The target is a DUF4359 domain-containing protein from Spirulinaceae, possibly a single domain of it.

Target sequence: MSAPPVASESALGLTALLGGSLLSLGTSAIAPTAAHAYIARSEISLTRQGTETYTAMLRRAEAIARAAAQRSFDSDVLVSSVSITVVGQNSGAIAPVFRLDVNRNNWRRQPDPQQWSTYFPISKLLLGFE

Starting minibinder sequence: DAIDRLEKLFASAPFSDNFKRFFRKAILPLSEFLASLPADDDAQKKMVKAYRKFVKEIREIDDDDSDETLRSRFQKFFSELIKVLKKILQ

This is the structural model for those sequences.
Amino acid sequence: MSAPPVASESALGLTALLGGSLLSLGTSAIAPTAAHAYIARSEISLTRQGTETYTAMLRRAEAIARAAAQRSFDSDVLVSSVSITVVGQNSGAIAPVFRLDVNRNNWRRQPDPQQWSTYFPISKLLLGFE
Amino acid sequence: DAIDRLEKLFASAPFSDNFKRFFRKAILPLSEFLASLPADDDAQKKMVKAYRKFVKEIREIDDDDSDETLRSRFQKFFSELIKVLKKILQ
């Protein structure tokens, strides 16, 4: 369960399973996995809606990332930090708009994606918003 | 060197019966790499232009196009992209 990249590297809707503490556990509480702190990694894709501005898409992306981070921490006490990459899509172009990296203590103190994210400003141009 | 890594990545692209799928999967890593590069304004414009052309080529893939035709088009594009990146990263 610790640092297995499967939970963080899958592109197949993994976000819903990030907090699944039972991913590999099965039915056995007798075969305990050694408790390890680990980073839950995920990727979220979203597409520009209508003619929304880049800023509007970013605000929508931040709300989604906030919910995903909170769910990841709430559903698995072993998650010590999350790393969520949000990918934007527009007219066939794809580019990362930000990556949220935050540990549990900092998230509890300030659950605000803007505080803990690295933004990629060139992605506005890569996605064709200009 | 980041350019050498990109050249090796593109040179090692699988030429399987799923060549189209490989290049669709390559869009995101390429965009992440480009987004992470420090570049002045002129270099950014060149990178954005090259990226937008790459996306257009992928969108214009015809289901009837052979893998050899697609490989030729994208190898030419990748060569041009690497040339631009080398000028930026000198």

All structures and changes in binding described here were predicted by computation, not measured.

In trial 1, A35D+Q44E+R59E appeared to disfavor predicted binding. The mutations put acidic side chains on the binder's second and third helices. Neither this variant nor the starting design could be placed reliably on the target, so no contact explained the result. The starting design remained the incumbent.

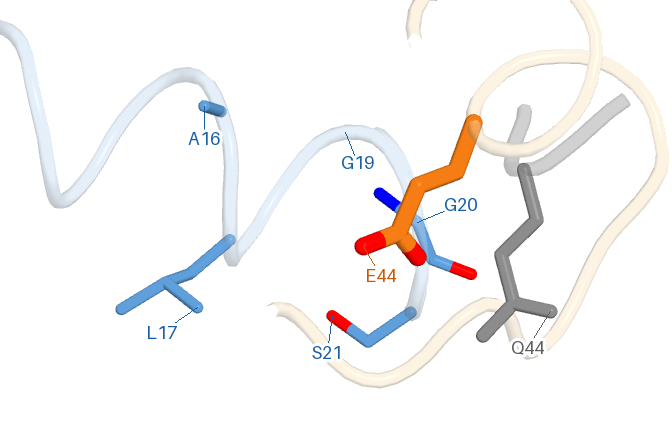
The Q44E site near target Ala16, Leu17 and Ser21, with the earlier binder overlaid on the variant's pose (old side chain gray, new one orange, target residues blue). Throughout, dashed lines are the polar contacts of just the one model drawn; the text follows the consensus of the predictions, so the two can differ.

Trial 2 gave the V48S+Y51H+R52H variant, which was predicted to associate less readily than the incumbent. In the binder's third helix, it traded a small hydrophobic residue for serine and two large side chains for histidine. Its position on the target stayed uncertain, and it was discarded.

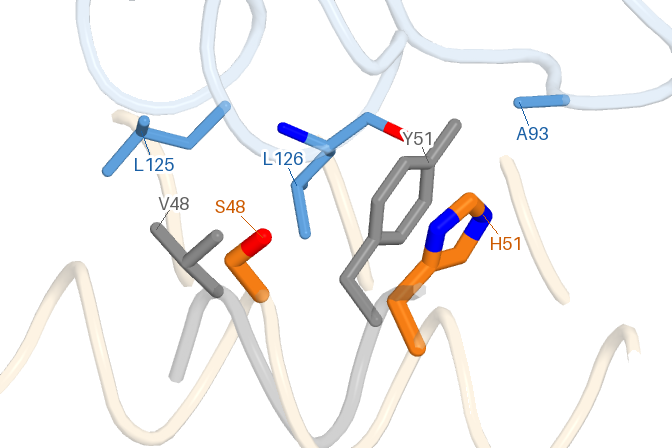
Y51H and V48S near target Ala93, Leu125 and Leu126, with the earlier binder overlaid on the variant's pose.

Trial 3, R59I, was a predicted regression from the incumbent. A branched hydrocarbon replaced a long, positively charged side chain in the third helix. With no dependable model of either complex, the cause was unclear, and the binder kept Arg59.

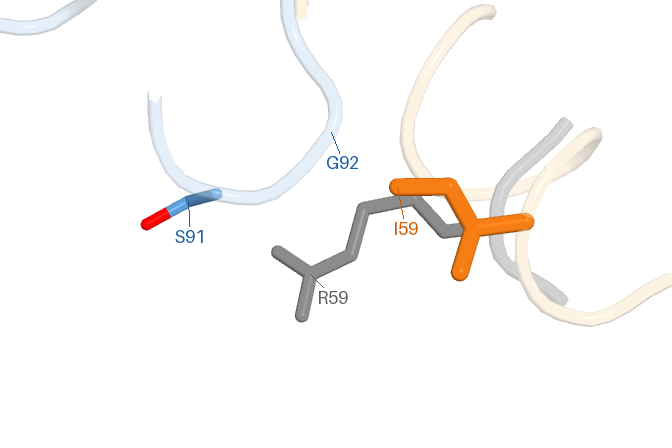
R59I near target Ser91 and Gly92, with the earlier binder overlaid on the variant's pose.

When the binder took on E32Y in trial 4, its predicted engagement with the target was enhanced. A defined binding mode emerged, in which Tyr32, on the second helix, packed against target Thr85 and Pro96 and hydrogen-bonded to target Glu43. The ring probably offered a better packing surface than glutamate, whose charge may also have been unwelcome near Glu43. This variant became the incumbent.

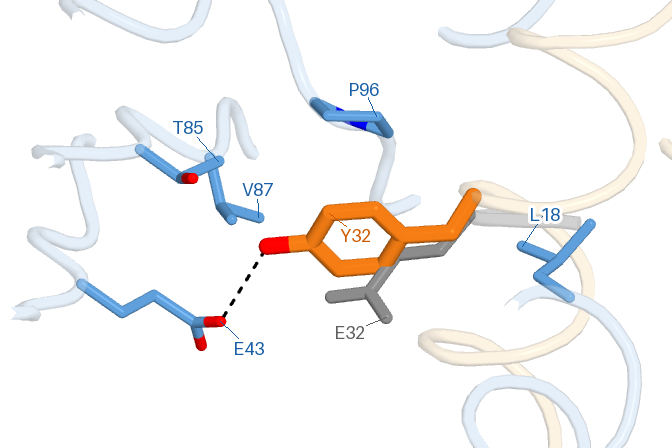
E32Y among target Glu43, Thr85, Val87 and Pro96, with the earlier binder overlaid on the variant's pose.

In trial 5, A2E+L6S appeared to disfavor binding in the model. In the binder's first helix, Ala2 had made no consistent contact, while Leu6 had rested against target Leu14. The variant could not be placed reliably. Losing a hydrophobic leucine might have harmed that contact or the binder's own fold, but the mutations were not separated, and both were dropped.

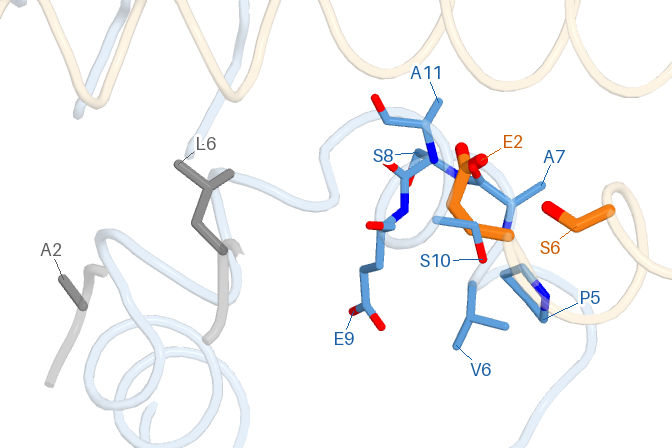
A2E and L6S near target Pro5 through Ala11, with the variant overlaid on the earlier design's pose.

The I27N variant of trial 6 was predicted to associate more readily than the incumbent. Ile27, in the binder's second helix, had packed against target Ile94. Asn27 kept that contact and added a hydrogen bond to the backbone of target Gly92, which a hydrocarbon side chain cannot do. The binder shifted, bringing its Tyr51 against target Ala93 and breaking the bond between its Tyr32 and target Glu43. The new polar anchor plausibly outweighed that loss, and I27N was carried forward.

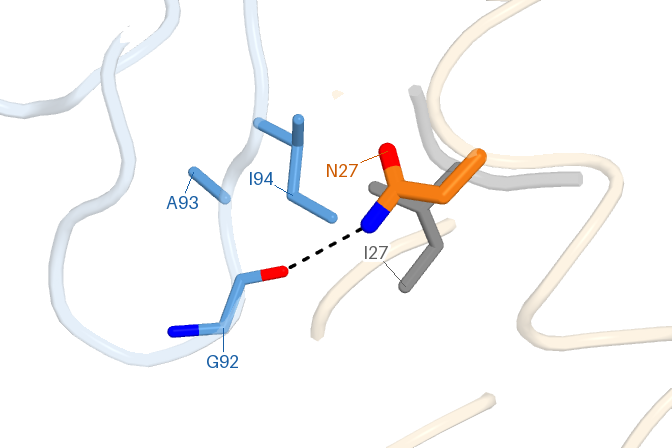
I27N beside target Gly92, Ala93 and Ile94, with the earlier binder overlaid on the variant's pose.

Trial 7, S31E+Y32M, was a large predicted regression. Binder Ser31 had hydrogen-bonded to the backbone of target Ile94 and packed on Ala95, while binder Tyr32 had lain against target Leu17, Thr85 and Pro96. The variant had no well-defined binding mode. A long, charged glutamate may have fitted poorly where serine approached the target strand so closely, although the methionine could also have contributed. The incumbent stood.

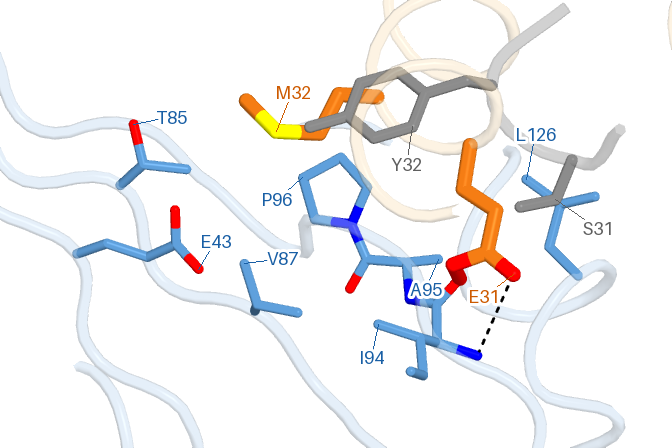
S31E and Y32M near target Thr85, Ile94, Ala95 and Pro96.

With D17E+R24Y+Y32S in trial 8, the binder's expected engagement was enhanced. Its loop residue 17 made no lasting contact in either form. In the second helix, Arg24 had also lacked a steady partner, whereas Tyr24 packed on target Ile94, a suitable hydrophobic surface for a ring. Ser32 only grazed target Pro96, giving up most of the tyrosine's packing. An aromatic residue at 32 was therefore dispensable in this setting, perhaps because Tyr24 compensated. All three mutations were kept.

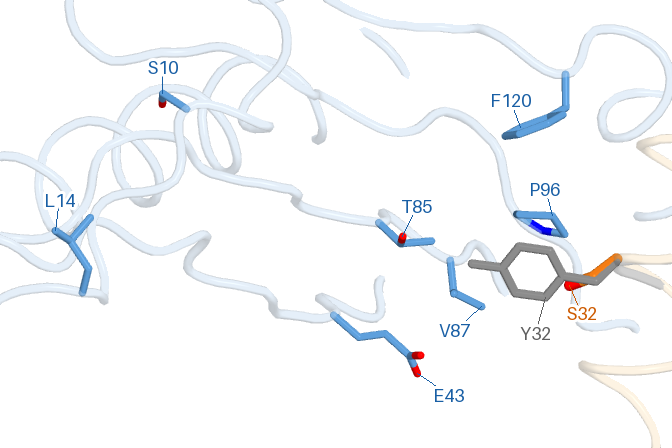
Y32S near target Glu43, Thr85, Val87 and Pro96.

In trial 9, F22V+Q44E appeared to favor predicted binding. Binder residue 22, in the second helix, had no steady target contact before or after, and Glu44, in the third, packed on target Ile122 as glutamine had. Nearby in the second helix, Phe23 gained a contact with target Gly92. Shrinking residue 22 may have let its neighbor settle differently, but neither mutation could be credited alone. The pair joined the incumbent.

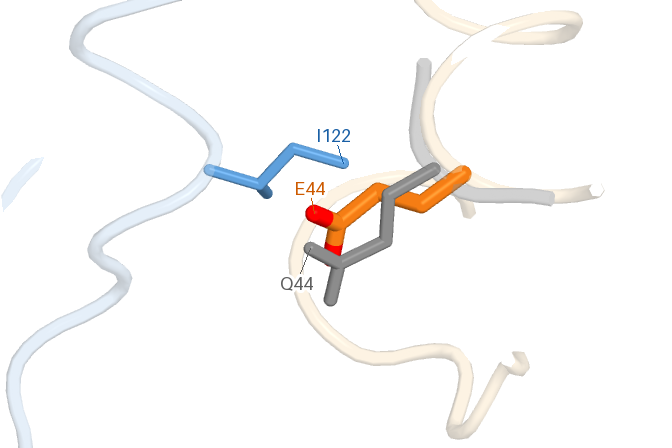
Q44E beside target Ile122.

Trial 10 produced the I3L+L81V+K86R variant, predicted to associate far less readily than the incumbent. These conservative substitutions lay in the binder's first and fourth helices, at positions without regular target contact, yet the complex could no longer be modelled with confidence. The contacts offered no explanation, though altered packing within the binder was possible. The variant was rejected.

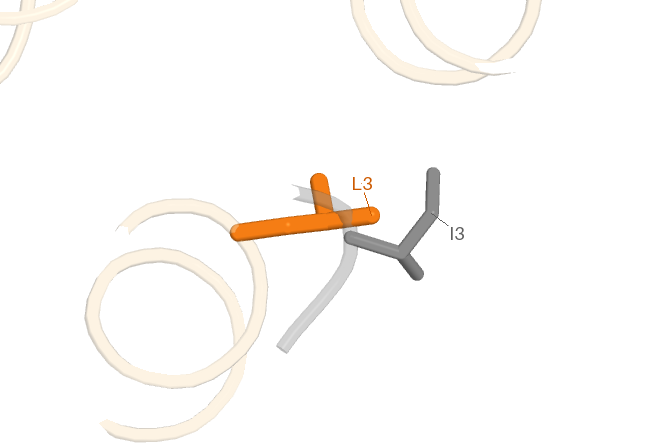
The I3L site, with no target residue close enough to be drawn.

Trial 11, Y24T+R52V, was a steep predicted regression from the incumbent. Binder Tyr24 had been packing on target Ile94 and hydrogen-bonding to Glu43. Binder Arg52, in the third helix, had bonded to the backbone of target Leu126 and packed against Leu126 and Gly128. The variant lacked a reliable placement. Threonine and valine were probably too short to reach these partners, although the share of each was unknown. Neither was retained.

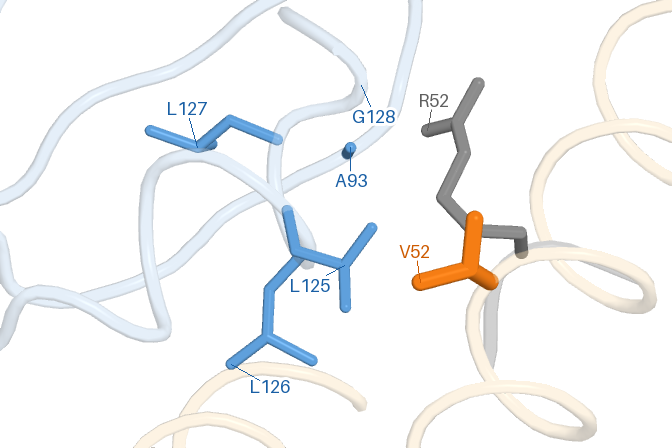
R52V near target Leu125, Leu126, Leu127 and Gly128.

When the binder took on R21D+R59H+K83S in trial 12, its predicted engagement was preserved. Binder positions 21 and 83, in the second and fourth helices, had no consistent target partners in either design. Binder Arg59 had packed on Ser91 in a target loop, which the shorter His59 only brushed. With no clear gain, the incumbent stayed.

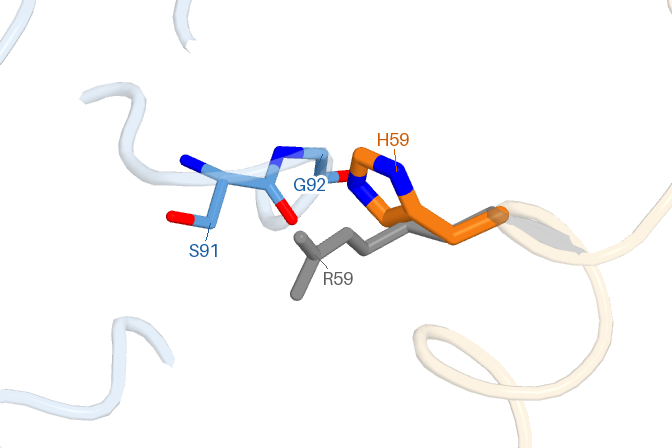
R59H near target Ser91 and Gly92, with the earlier binder overlaid on the variant's pose.

In trial 13, V55A+R59H appeared to disfavor predicted binding strongly. In the binder's third helix, Val55 had packed on target Gly92 and Ala93, but Ala55 reached only Ala93, while His59 still met target Ser91. Binder Phe23 lost target Gly92 and Ile94, and binder Ala35 lost target Pro96. The pair thus seemed to loosen the neighboring helix as well, and it was discarded.

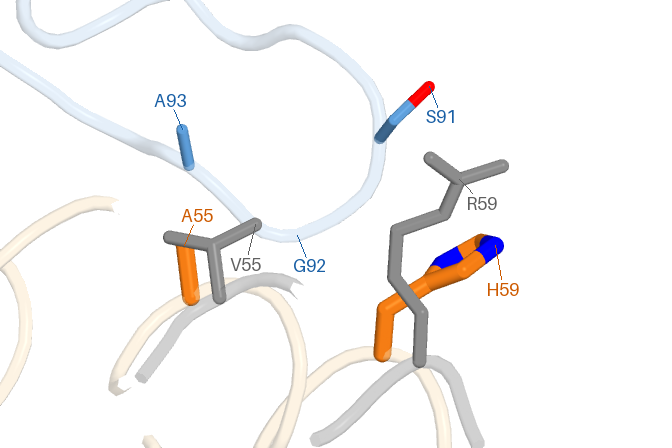
V55A and R59H beside target Ser91, Gly92 and Ala93.

Trial 14 isolated R59H, and this variant was predicted to associate much less readily than the incumbent. The binder shifted, with His59 lying against target Gly92 where Arg59 had met Ser91. Histidine could thus have accounted for the loss in trial 13, perhaps because a short, rigid ring suited this loop less well than a flexible chain. Any such penalty depended on context, since trial 12 had tolerated it for reasons the contacts did not reveal. Arg59 was retained.

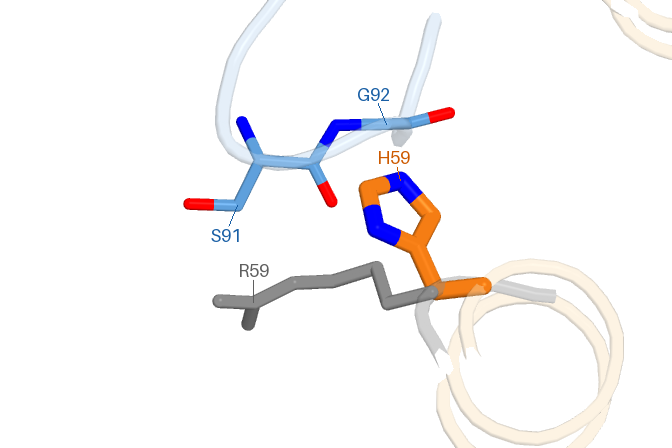
R59H beside target Ser91 and Gly92.

Trial 15, D40S+V55A+L70R, was a predicted improvement on the incumbent. Binder residues 40, in a loop, and 70, in the fourth helix, made no steady target contact before or after. With Arg59 present, Ala55 kept valine's contacts with target Gly92 and Ala93. Binder Ile58 gained packing on target Gly92 and binder Tyr24 on target Glu43, while binder Ala35 lost target Pro96. The smaller alanine may have allowed a closer approach, but its effect was not isolated. All three mutations were carried forward.

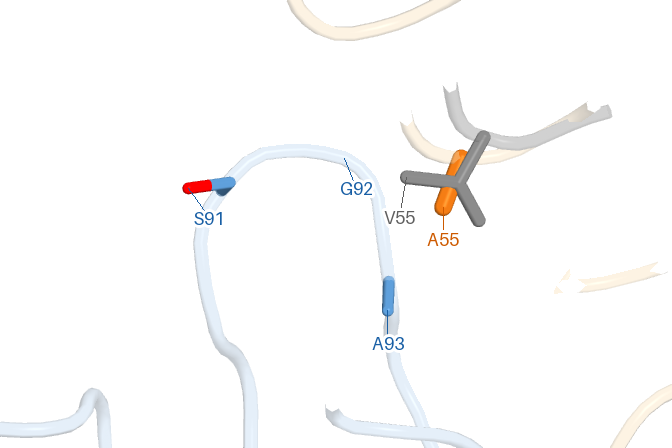
V55A beside target Ser91, Gly92 and Ala93.

With S32F+A35H+R59Q in trial 16, the binder's expected engagement was essentially unchanged. Phe32 kept serine's contact with target Pro96 and added Phe120. Binder Ala35 had touched only target Phe120, whereas His35 also packed on Pro96, Ile122 and Ser123 and hydrogen-bonded to the backbone and side chain of Ser123. Gln59 kept arginine's packing on target Ser91 and added a hydrogen bond. Binder Val48 moved from target Ile122 to Leu126. The extra contacts brought no net predicted gain, possibly because burying polar groups carries a cost, and the incumbent stood.

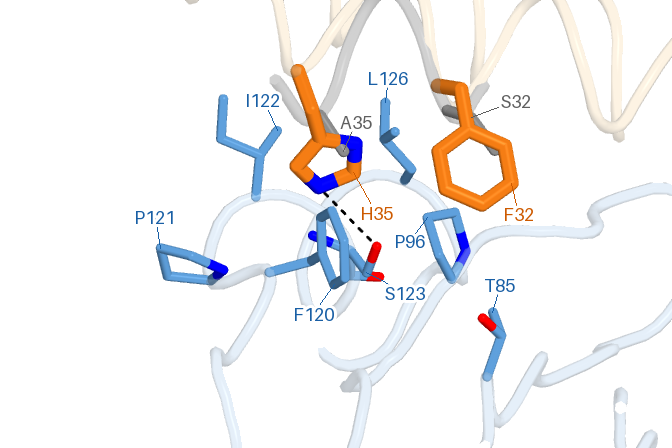
A35H and S32F near target Pro96, Phe120, Ile122 and Ser123.

The best design was therefore that of trial 15, carrying D17E+F22V+R24Y+I27N+E32S+D40S+Q44E+V55A+L70R relative to the start. It had a confidently modelled interface and far better predicted binding than the starting design.

Final minibinder sequence: DAIDRLEKLFASAPFSENFKRVFYKANLPLSSFLASLPASDDAEKKMVKAYRKFAKEIREIDDDDSDETRRSRFQKFFSELIKVLKKILQ

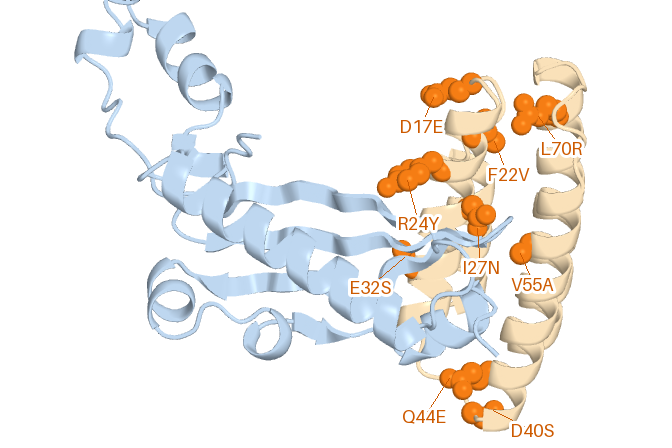
The whole final complex, with the target pale blue, the binder pale orange and the side chains that differ from the start as orange spheres.

Overall, the predictions favored a binder whose second and third helices covered the target's Ser91–Pro96 stretch and its Ile122–Leu126 helix. Along the first of these, they favored hydrophobic packing around target Ile94 from binder Phe23, Tyr24 and Leu28, with the Tyr24 hydroxyl reaching target Glu43. They also favored polar side chains able to bond to the target backbone: binder Asn27 to Gly92, and binder Ser31 and Tyr51 to Ile94. Against the target helix, binder Leu34, Val48 and Tyr51 supplied nonpolar surface, Glu44 rested on target Ile122, and the long Arg52 reached the backbone of target Leu126. At the target loop, a small residue at binder position 55 worked alongside Ile58 and Arg59. Binder positions 32 and 35 accepted small or aromatic side chains in the combinations tried.

The predictions argued against histidine alone at binder position 59 and, less specifically, against combinations that put glutamate at 31, shortened 24 and 52, or removed Leu6. They also gave reason for caution with conservative substitutions away from the interface, and with assuming that more contacts would mean stronger predicted binding.